Scientist: The target is an anti-sigma factor antagonist from Streptosporangiaceae, and the binder is a nanobody.

Target sequence: MMLRIQITPSDGGISMAVRGDLDMEGSGELRVCVSEALQTYRPGHIDLELSGVAFIDCSGCRTLLWVQRRMRGRGGTATVVRPSSLVLRLLRLLEFDHELTIRSTSEDTTSVSLEAKPGLN

Starting design: EVQLVESGGGVVQPGGSLRLSCAASGFTFSRSALYWYRQAAGIERELIASIYDPDNIFYVKSVKGRFTISRDNSENTMYLQMNSLRAEDTGLYYCAKPIMTDGIVEFYGASSMNYWGQGTLVTVSS

Predicted starting complex, target first:
Amino acid sequence: MMLRIQITPSDGGISMAVRGDLDMEGSGELRVCVSEALQTYRPGHIDLELSGVAFIDCSGCRTLLWVQRRMRGRGGTATVVRPSSLVLRLLRLLEFDHELTIRSTSEDTTSVSLEAKPGLN
Amino acid sequence: EVQLVESGGGVVQPGGSLRLSCAASGFTFSRSALYWYRQAAGIERELIASIYDPDNIFYVKSVKGRFTISRDNSENTMYLQMNSLRAEDTGLYYCAKPIMTDGIVEFYGASSMNYWGQGTLVTVSS
Repeated sequence: MMLRIQITPSDGGISMAVRGDLDMEGSGELRVCVSEALQTYRPGHIDLELSGVAFIDCSGCRTLLWVQRRMRGRGGTATVVRPSSLVLRLLRLLEFDHELTIRSTSEDTTSVSLEAKPGLN
Repeated sequence: EVQLVESGGGVVQPGGSLRLSCAASGFTFSRSALYWYRQAAGIERELIASIYDPDNIFYVKSVKGRFTISRDNSENTMYLQMNSLRAEDTGLYYCAKPIMTDGIVEFYGASSMNYWGQGTLVTVSS
């Protein structure tokens, strides 16, 4: 199960669209990617767009909380966007929904874009 | 220009150990995640480990517990300590990094990696 992450600029931050399984392996991959993205973009806000996440376990849920806490520690915010009903149920079972900012409606706040890299950088 | 240079490969018997190095230049090393991939004959390159800092490290299941990734930011070098080597660990080992811009970052596929070293050969054989 290959984790695919698309990073798109959004108003005041970035959107990270995640596709794949957020299990122990996917969680590790996500943490490495988020850590570099925060250093690169220095966003004030992250949307973690999860409509492409079909499976999540406790490691995945803890990693979402880790992202929010990481953002809070630097004066920013994070939002979990479009989690599946399965993801929502597990977050509620773990009582992480009290700490996470979740937007579970199907509002699309980002566009997925696959573009060639600029010639600079 | 970004440069990544692997070293430390060699021939070793099963159960043996090797330590690989990736010397890096041309970018701010301490601000970049770095990745080890390996390529066995007839197979696409596959991610095996990555590191941002000591608290944010990833290993695939097949190497977890046997391989240790680390980095030394003062020497701009990433390392892979490989213990308990098996025949299936044979292959070319590459260090890699992406350019973090708009796009897709894919940790098992190599398509998100923009910079690669030349590779260092590891052969595990009796």

How does this design sit on the target?

Colleague: All the structures and outcomes here are computed predictions, untested by experiment. The binder's CDR3 runs alongside a target strand, making backbone hydrogen bonds with L3, I5 and I7. CDR1 and CDR2 cover the neighbouring helix around target V32, S35 and E36, while binder M100 rests against E36, A37 and T40.

Scientist: What does the first trial, Y35I in CDR1, do?

Colleague: It ranks far lower than the start. The tyrosine lies against V32 on the target helix, and with isoleucine the binder cannot be placed reliably. A shorter, branched side chain probably cannot stand in for the ring.

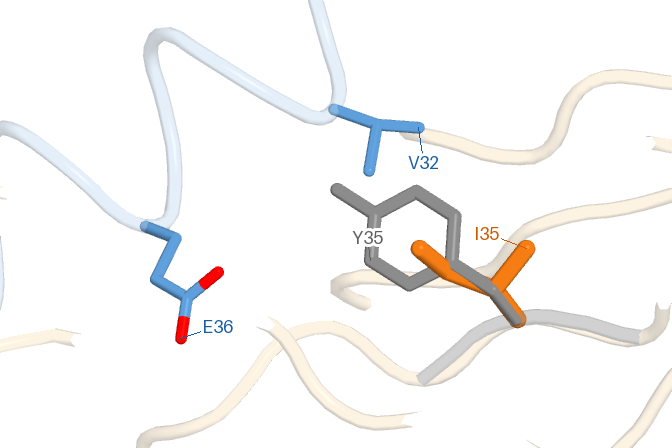
Y35I near target V32 and E36, laid onto the earlier pose, with the old side chain gray, the new one orange and target residues blue. In every panel, a dashed line is a polar contact in that particular model; a bond that most other predictions lack is treated as absent in the text.

Scientist: And F107Y, in CDR3?

Colleague: That ranks higher and becomes the best design so far. The phenylalanine touches target I5, E29 and C33, and its backbone pairs with L3. The tyrosine touches I7 and C33, hydrogen bonds to E36 and pairs its backbone with I5. Binder V105 likewise switches partners from I5 to I7, so the strand pairing slides by two residues. Either the new alignment or the hydroxyl may outweigh the loss of binder M100's backbone bond to target Y41.

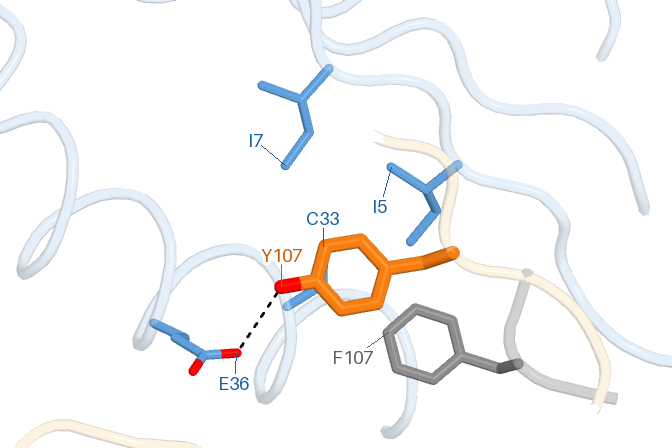
F107Y with target I5, I7, C33 and E36, the old binder laid onto the new pose.

Scientist: Keeping Y107, what about P98I in the same loop?

Colleague: It is predicted to be very helpful, and it is carried forward. Both residues only graze target E36, so direct contact doesn't explain the gain. Elsewhere, binder K97 gains a salt bridge with E36, and Y107 leans on target I5 instead of I7. Removing proline's backbone constraint may let the loop settle more favorably.

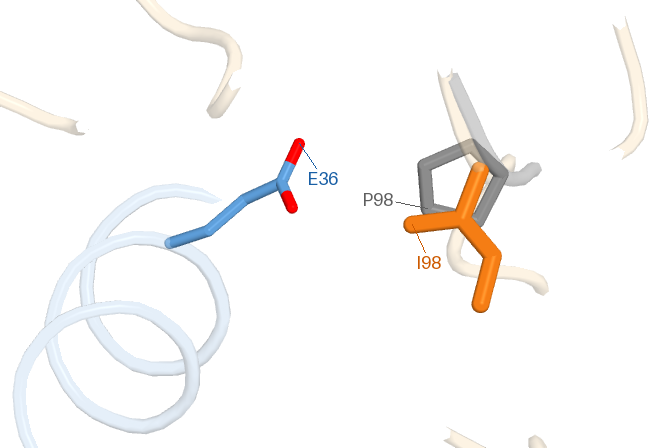
P98I beside target E36.

Scientist: How does M100D fare, a little further along CDR3?

Colleague: It ranks far lower than the best design so far. Methionine nestles among target I7, E36, A37, T40 and Y41, between strand and helix, whereas the aspartate variant has no dependable placement. Putting a short, charged group into that largely nonpolar site, next to an acid, is likely to be costly.

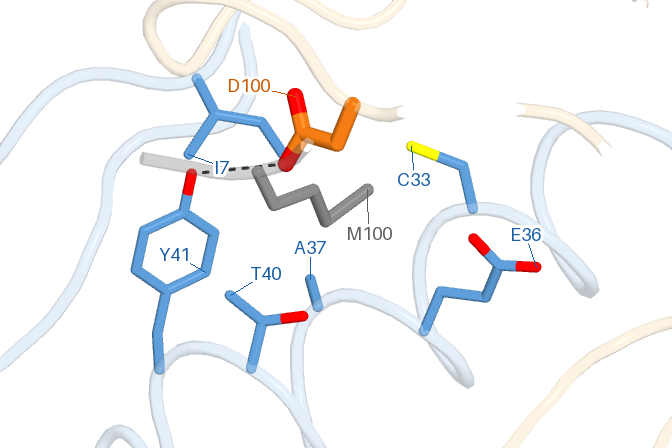
M100D among target I7, C33, E36, A37, T40 and Y41.

Scientist: What happens when F58Y adds a hydroxyl in CDR2?

Colleague: The mutation is predicted to be very harmful. Phenylalanine lies over target E25, G28 and E29, while tyrosine contacts G28 and R31 and hydrogen bonds to the backbone of M24. The binder shifts, with its Y35 gaining contact with target E36 and its A33 losing it. Accommodating the hydroxyl seems to pull CDR1 out of place.

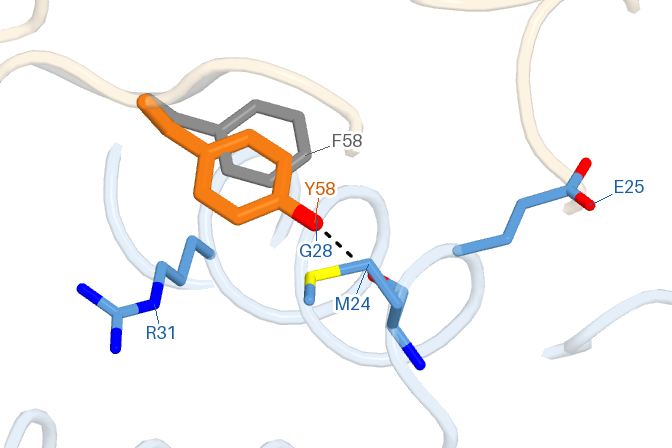
F58Y with target M24, E25, G28 and R31, the old binder laid onto the new pose.

Scientist: Where does A33E, in CDR1, rank?

Colleague: Much lower. Alanine sits against target E36 and makes a backbone hydrogen bond to it. Glutamate instead bonds to target S35 and forms a salt bridge with R70, in a shifted pose that separates binder R31 from target Q39. A larger, acidic residue probably cannot stay beside E36, and its new contacts don't compensate.

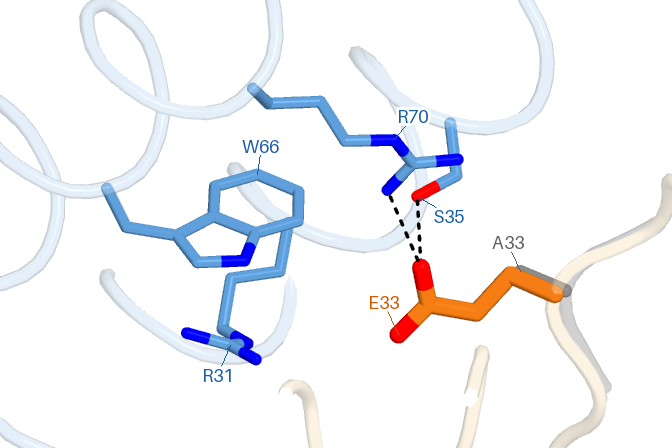
A33E with target R31, S35, W66 and R70, the old binder laid onto the new pose.

Scientist: Suppose the glutamate goes one position earlier, as S32E.

Colleague: That also ranks far lower. Serine makes only marginal contact with target E36, but glutamate brings a negative charge close to it, so repulsion is the likely cause. Binder E106 also loses its packing against target Q6.

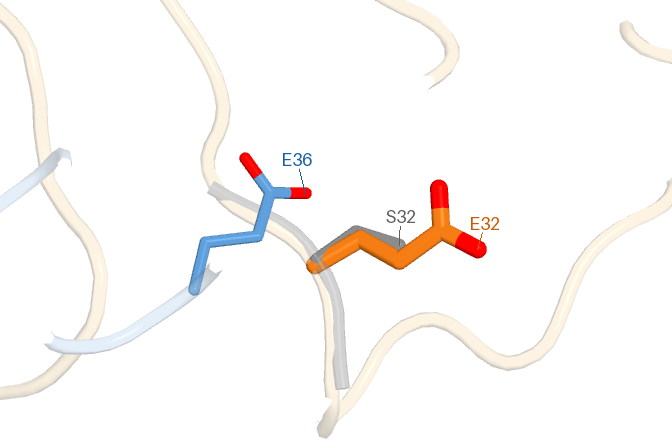
S32E beside target E36.

Scientist: And S32I at the same position?

Colleague: It is predicted to be harmless but no better, so serine stays. Isoleucine, like serine, just brushes target E36. Since a bulkier residue is tolerated, glutamate's problem looks more like charge than size.

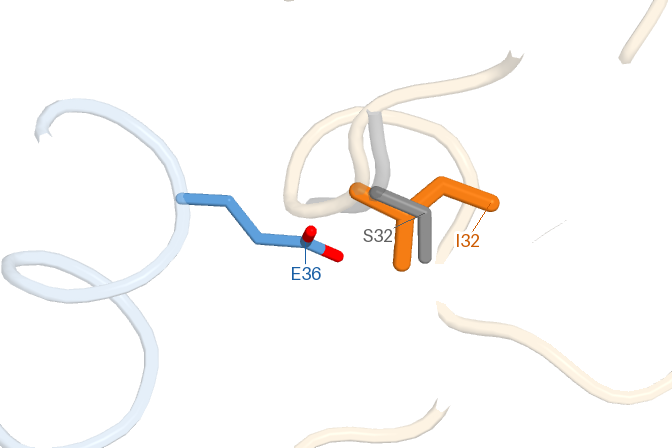
S32I beside target E36.

Scientist: What does that same swap do in CDR2, as S50I?

Colleague: There it is predicted to be very harmful. Serine scarcely reaches target V32, while isoleucine presses against it. Meanwhile, binder N56 loses its hydrogen bond to target R31, and binder E106 its packing against Q6. The added bulk may prop the surfaces apart, even though it makes a nonpolar contact.

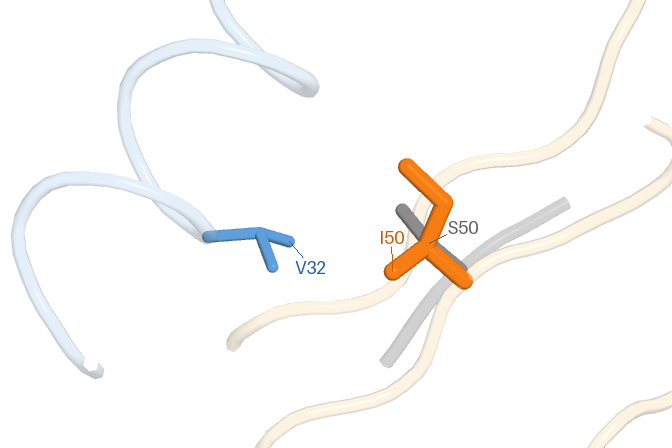
S50I beside target V32.

Scientist: Back in CDR3, how does V105M compare?

Colleague: It ranks far lower. Methionine keeps valine's backbone bond with target I7 and adds side-chain contact there. However, the binder moves much as it does with F58Y: its Y35 takes over from A33 at target E36, and its R31 leaves Q39. The longer side chain may fit only by displacing the rest of the interface.

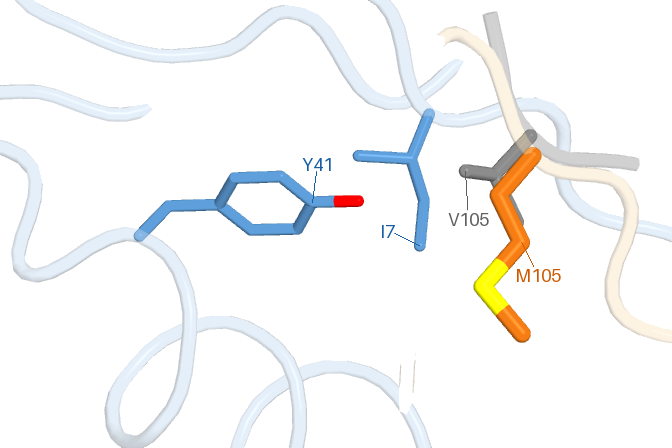
V105M near target I7 and Y41.

Scientist: What is the prediction for I98D?

Colleague: It is strongly harmful. Isoleucine sits at the fringe of target E36, and with aspartate no convincing arrangement of the complex emerges. As at position 32, an acid near E36 is plausibly repelled, so even a position with little contact can matter.

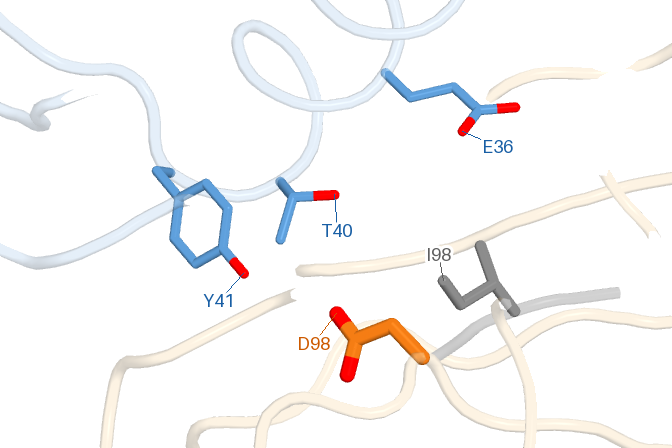
I98D near target E36, T40 and Y41.

Scientist: Y108W enlarges a ring in CDR3. How does that trial go?

Colleague: The ranking hardly moves, and tyrosine is kept. Either ring rests against R4 on the target strand, although with tryptophan binder E106 no longer lies against Q6. The larger ring finds no additional partner.

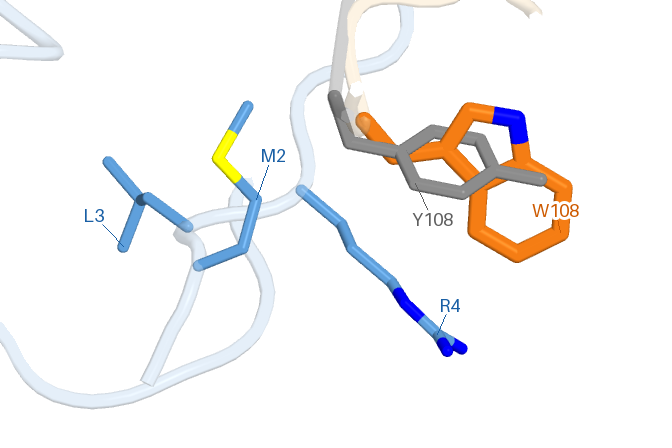
Y108W with target M2, L3 and R4.

Scientist: What about N56S, in CDR2?

Colleague: It ranks higher, making this the best design so far. Asparagine hydrogen bonds to target R31 and S35 and touches W66. Serine keeps the S35 bond and tucks against target R31 and V32, perhaps because a smaller residue fits the helix more closely. Binder K97 loses its salt bridge with E36, which suggests that pairing is dispensable.

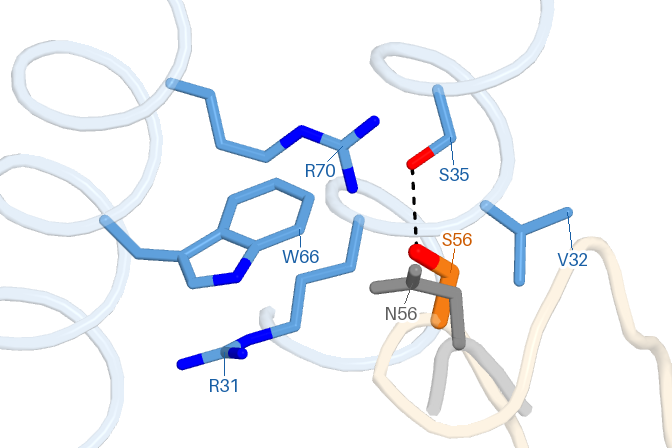
N56S with target R31, V32, S35, W66 and R70.

Scientist: With S56 in place, what does the adjacent D55E do?

Colleague: It ranks about level, so aspartate stays. Both residues make a backbone hydrogen bond to target R31, and the longer glutamate adds a hydrogen bond to W66 and a salt bridge with R70. The contacts don't explain the lack of gain, though polar pairings often repay little more than the cost of shedding water.

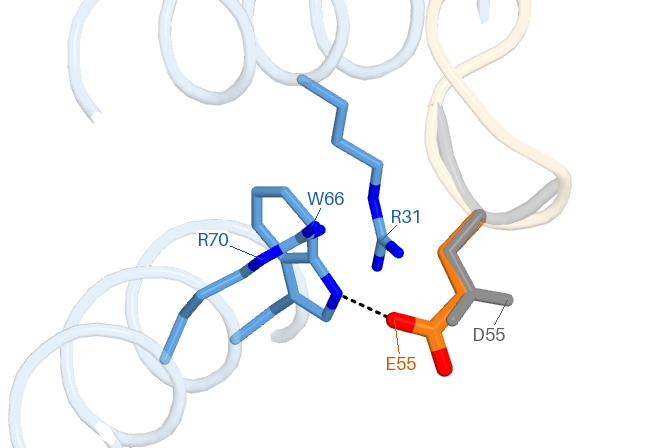
D55E with target R31, W66 and R70.

Scientist: Returning to position 107, how about Y107H?

Colleague: It is predicted to be harmless, with no gain, and is not carried forward. Histidine retains the backbone bond with target I5 and the contact with C33, but lacks tyrosine's contact with I7 and bond to E36. Tyrosine's advantage over phenylalanine may therefore owe more to the strand alignment, which histidine shares, than to that E36 bond.

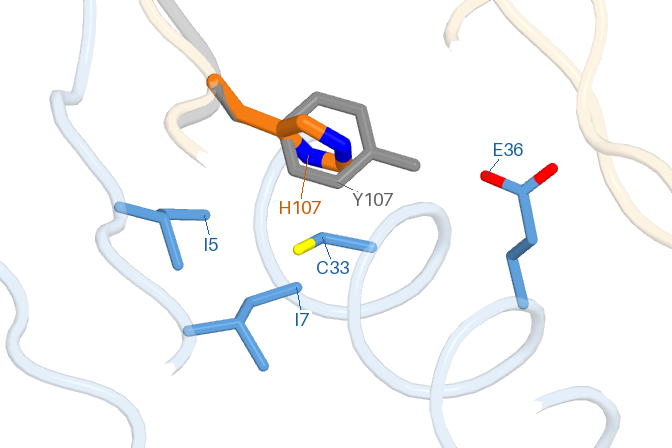
Y107H with target I5, I7, C33 and E36.

Scientist: How does A33M fare in CDR1?

Colleague: It ranks far lower. Alanine fits closely against target E36, while methionine leaves the binder without a reliable pose. Because both an acidic and a neutral long side chain do badly here, limited room is the simplest explanation.

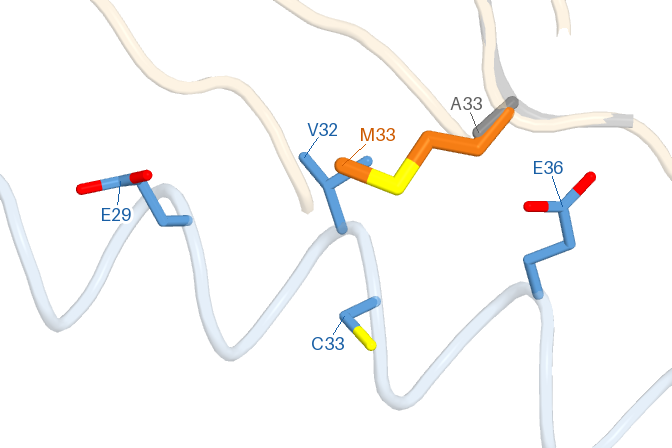
A33M laid onto the earlier pose, with target E29, V32, C33 and E36.

Scientist: And R31Y, in the same binder loop?

Colleague: The ranking is essentially unchanged, so arginine remains. Both side chains lie against target Q39. Tyrosine removes a positive charge near target R42, but that repulsion appears to cost little.

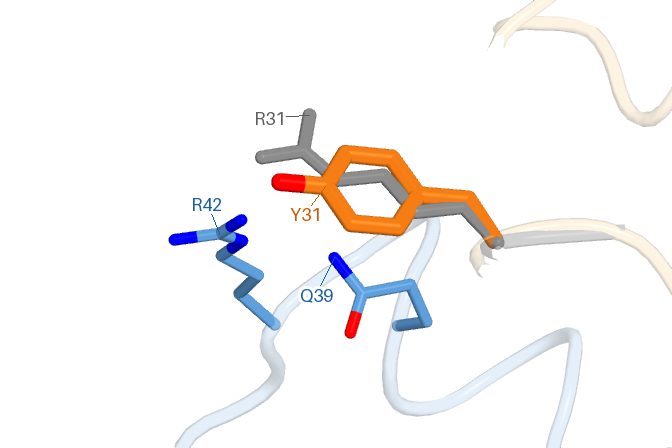
Binder R31Y near target Q39 and R42.

Scientist: Which design is best overall?

Colleague: It is F107Y+P98I+N56S, which ranks far higher than the start and has a confidently predicted interface.

Its sequence is: EVQLVESGGGVVQPGGSLRLSCAASGFTFSRSALYWYRQAAGIERELIASIYDPDSIFYVKSVKGRFTISRDNSENTMYLQMNSLRAEDTGLYYCAKIIMTDGIVEYYGASSMNYWGQGTLVTVSS

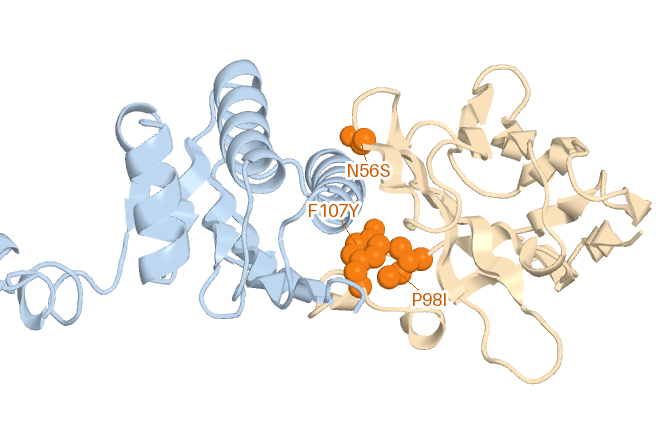
The final complex, with the target pale blue, the binder pale orange and the side chains changed by F107Y+P98I+N56S as orange spheres.

Scientist: So what does this target want from a binder?

Colleague: The predictions favor a CDR3 paired with the target strand, with the backbones of binder 105 and 107 bonded to I7 and I5. Valine suits 105, tyrosine or histidine suits 107, and tyrosine or tryptophan serves at 108. Methionine at 100 fills the space between strand and helix, and isoleucine is much preferred to proline or aspartate at 98.

Against the helix, they favor small binder residues, namely alanine at 33 and serine at 50 and 56, along with phenylalanine at 58. Tyrosine is also preferred to isoleucine at 35, at least in the starting pose.

They argue against acids near target E36, at binder positions 32, 33, 98 and 100, and against extra bulk at 33, 50, 58 and 105. A new local contact is predicted to be a poor trade when it unseats the binder's CDR1 from the target helix.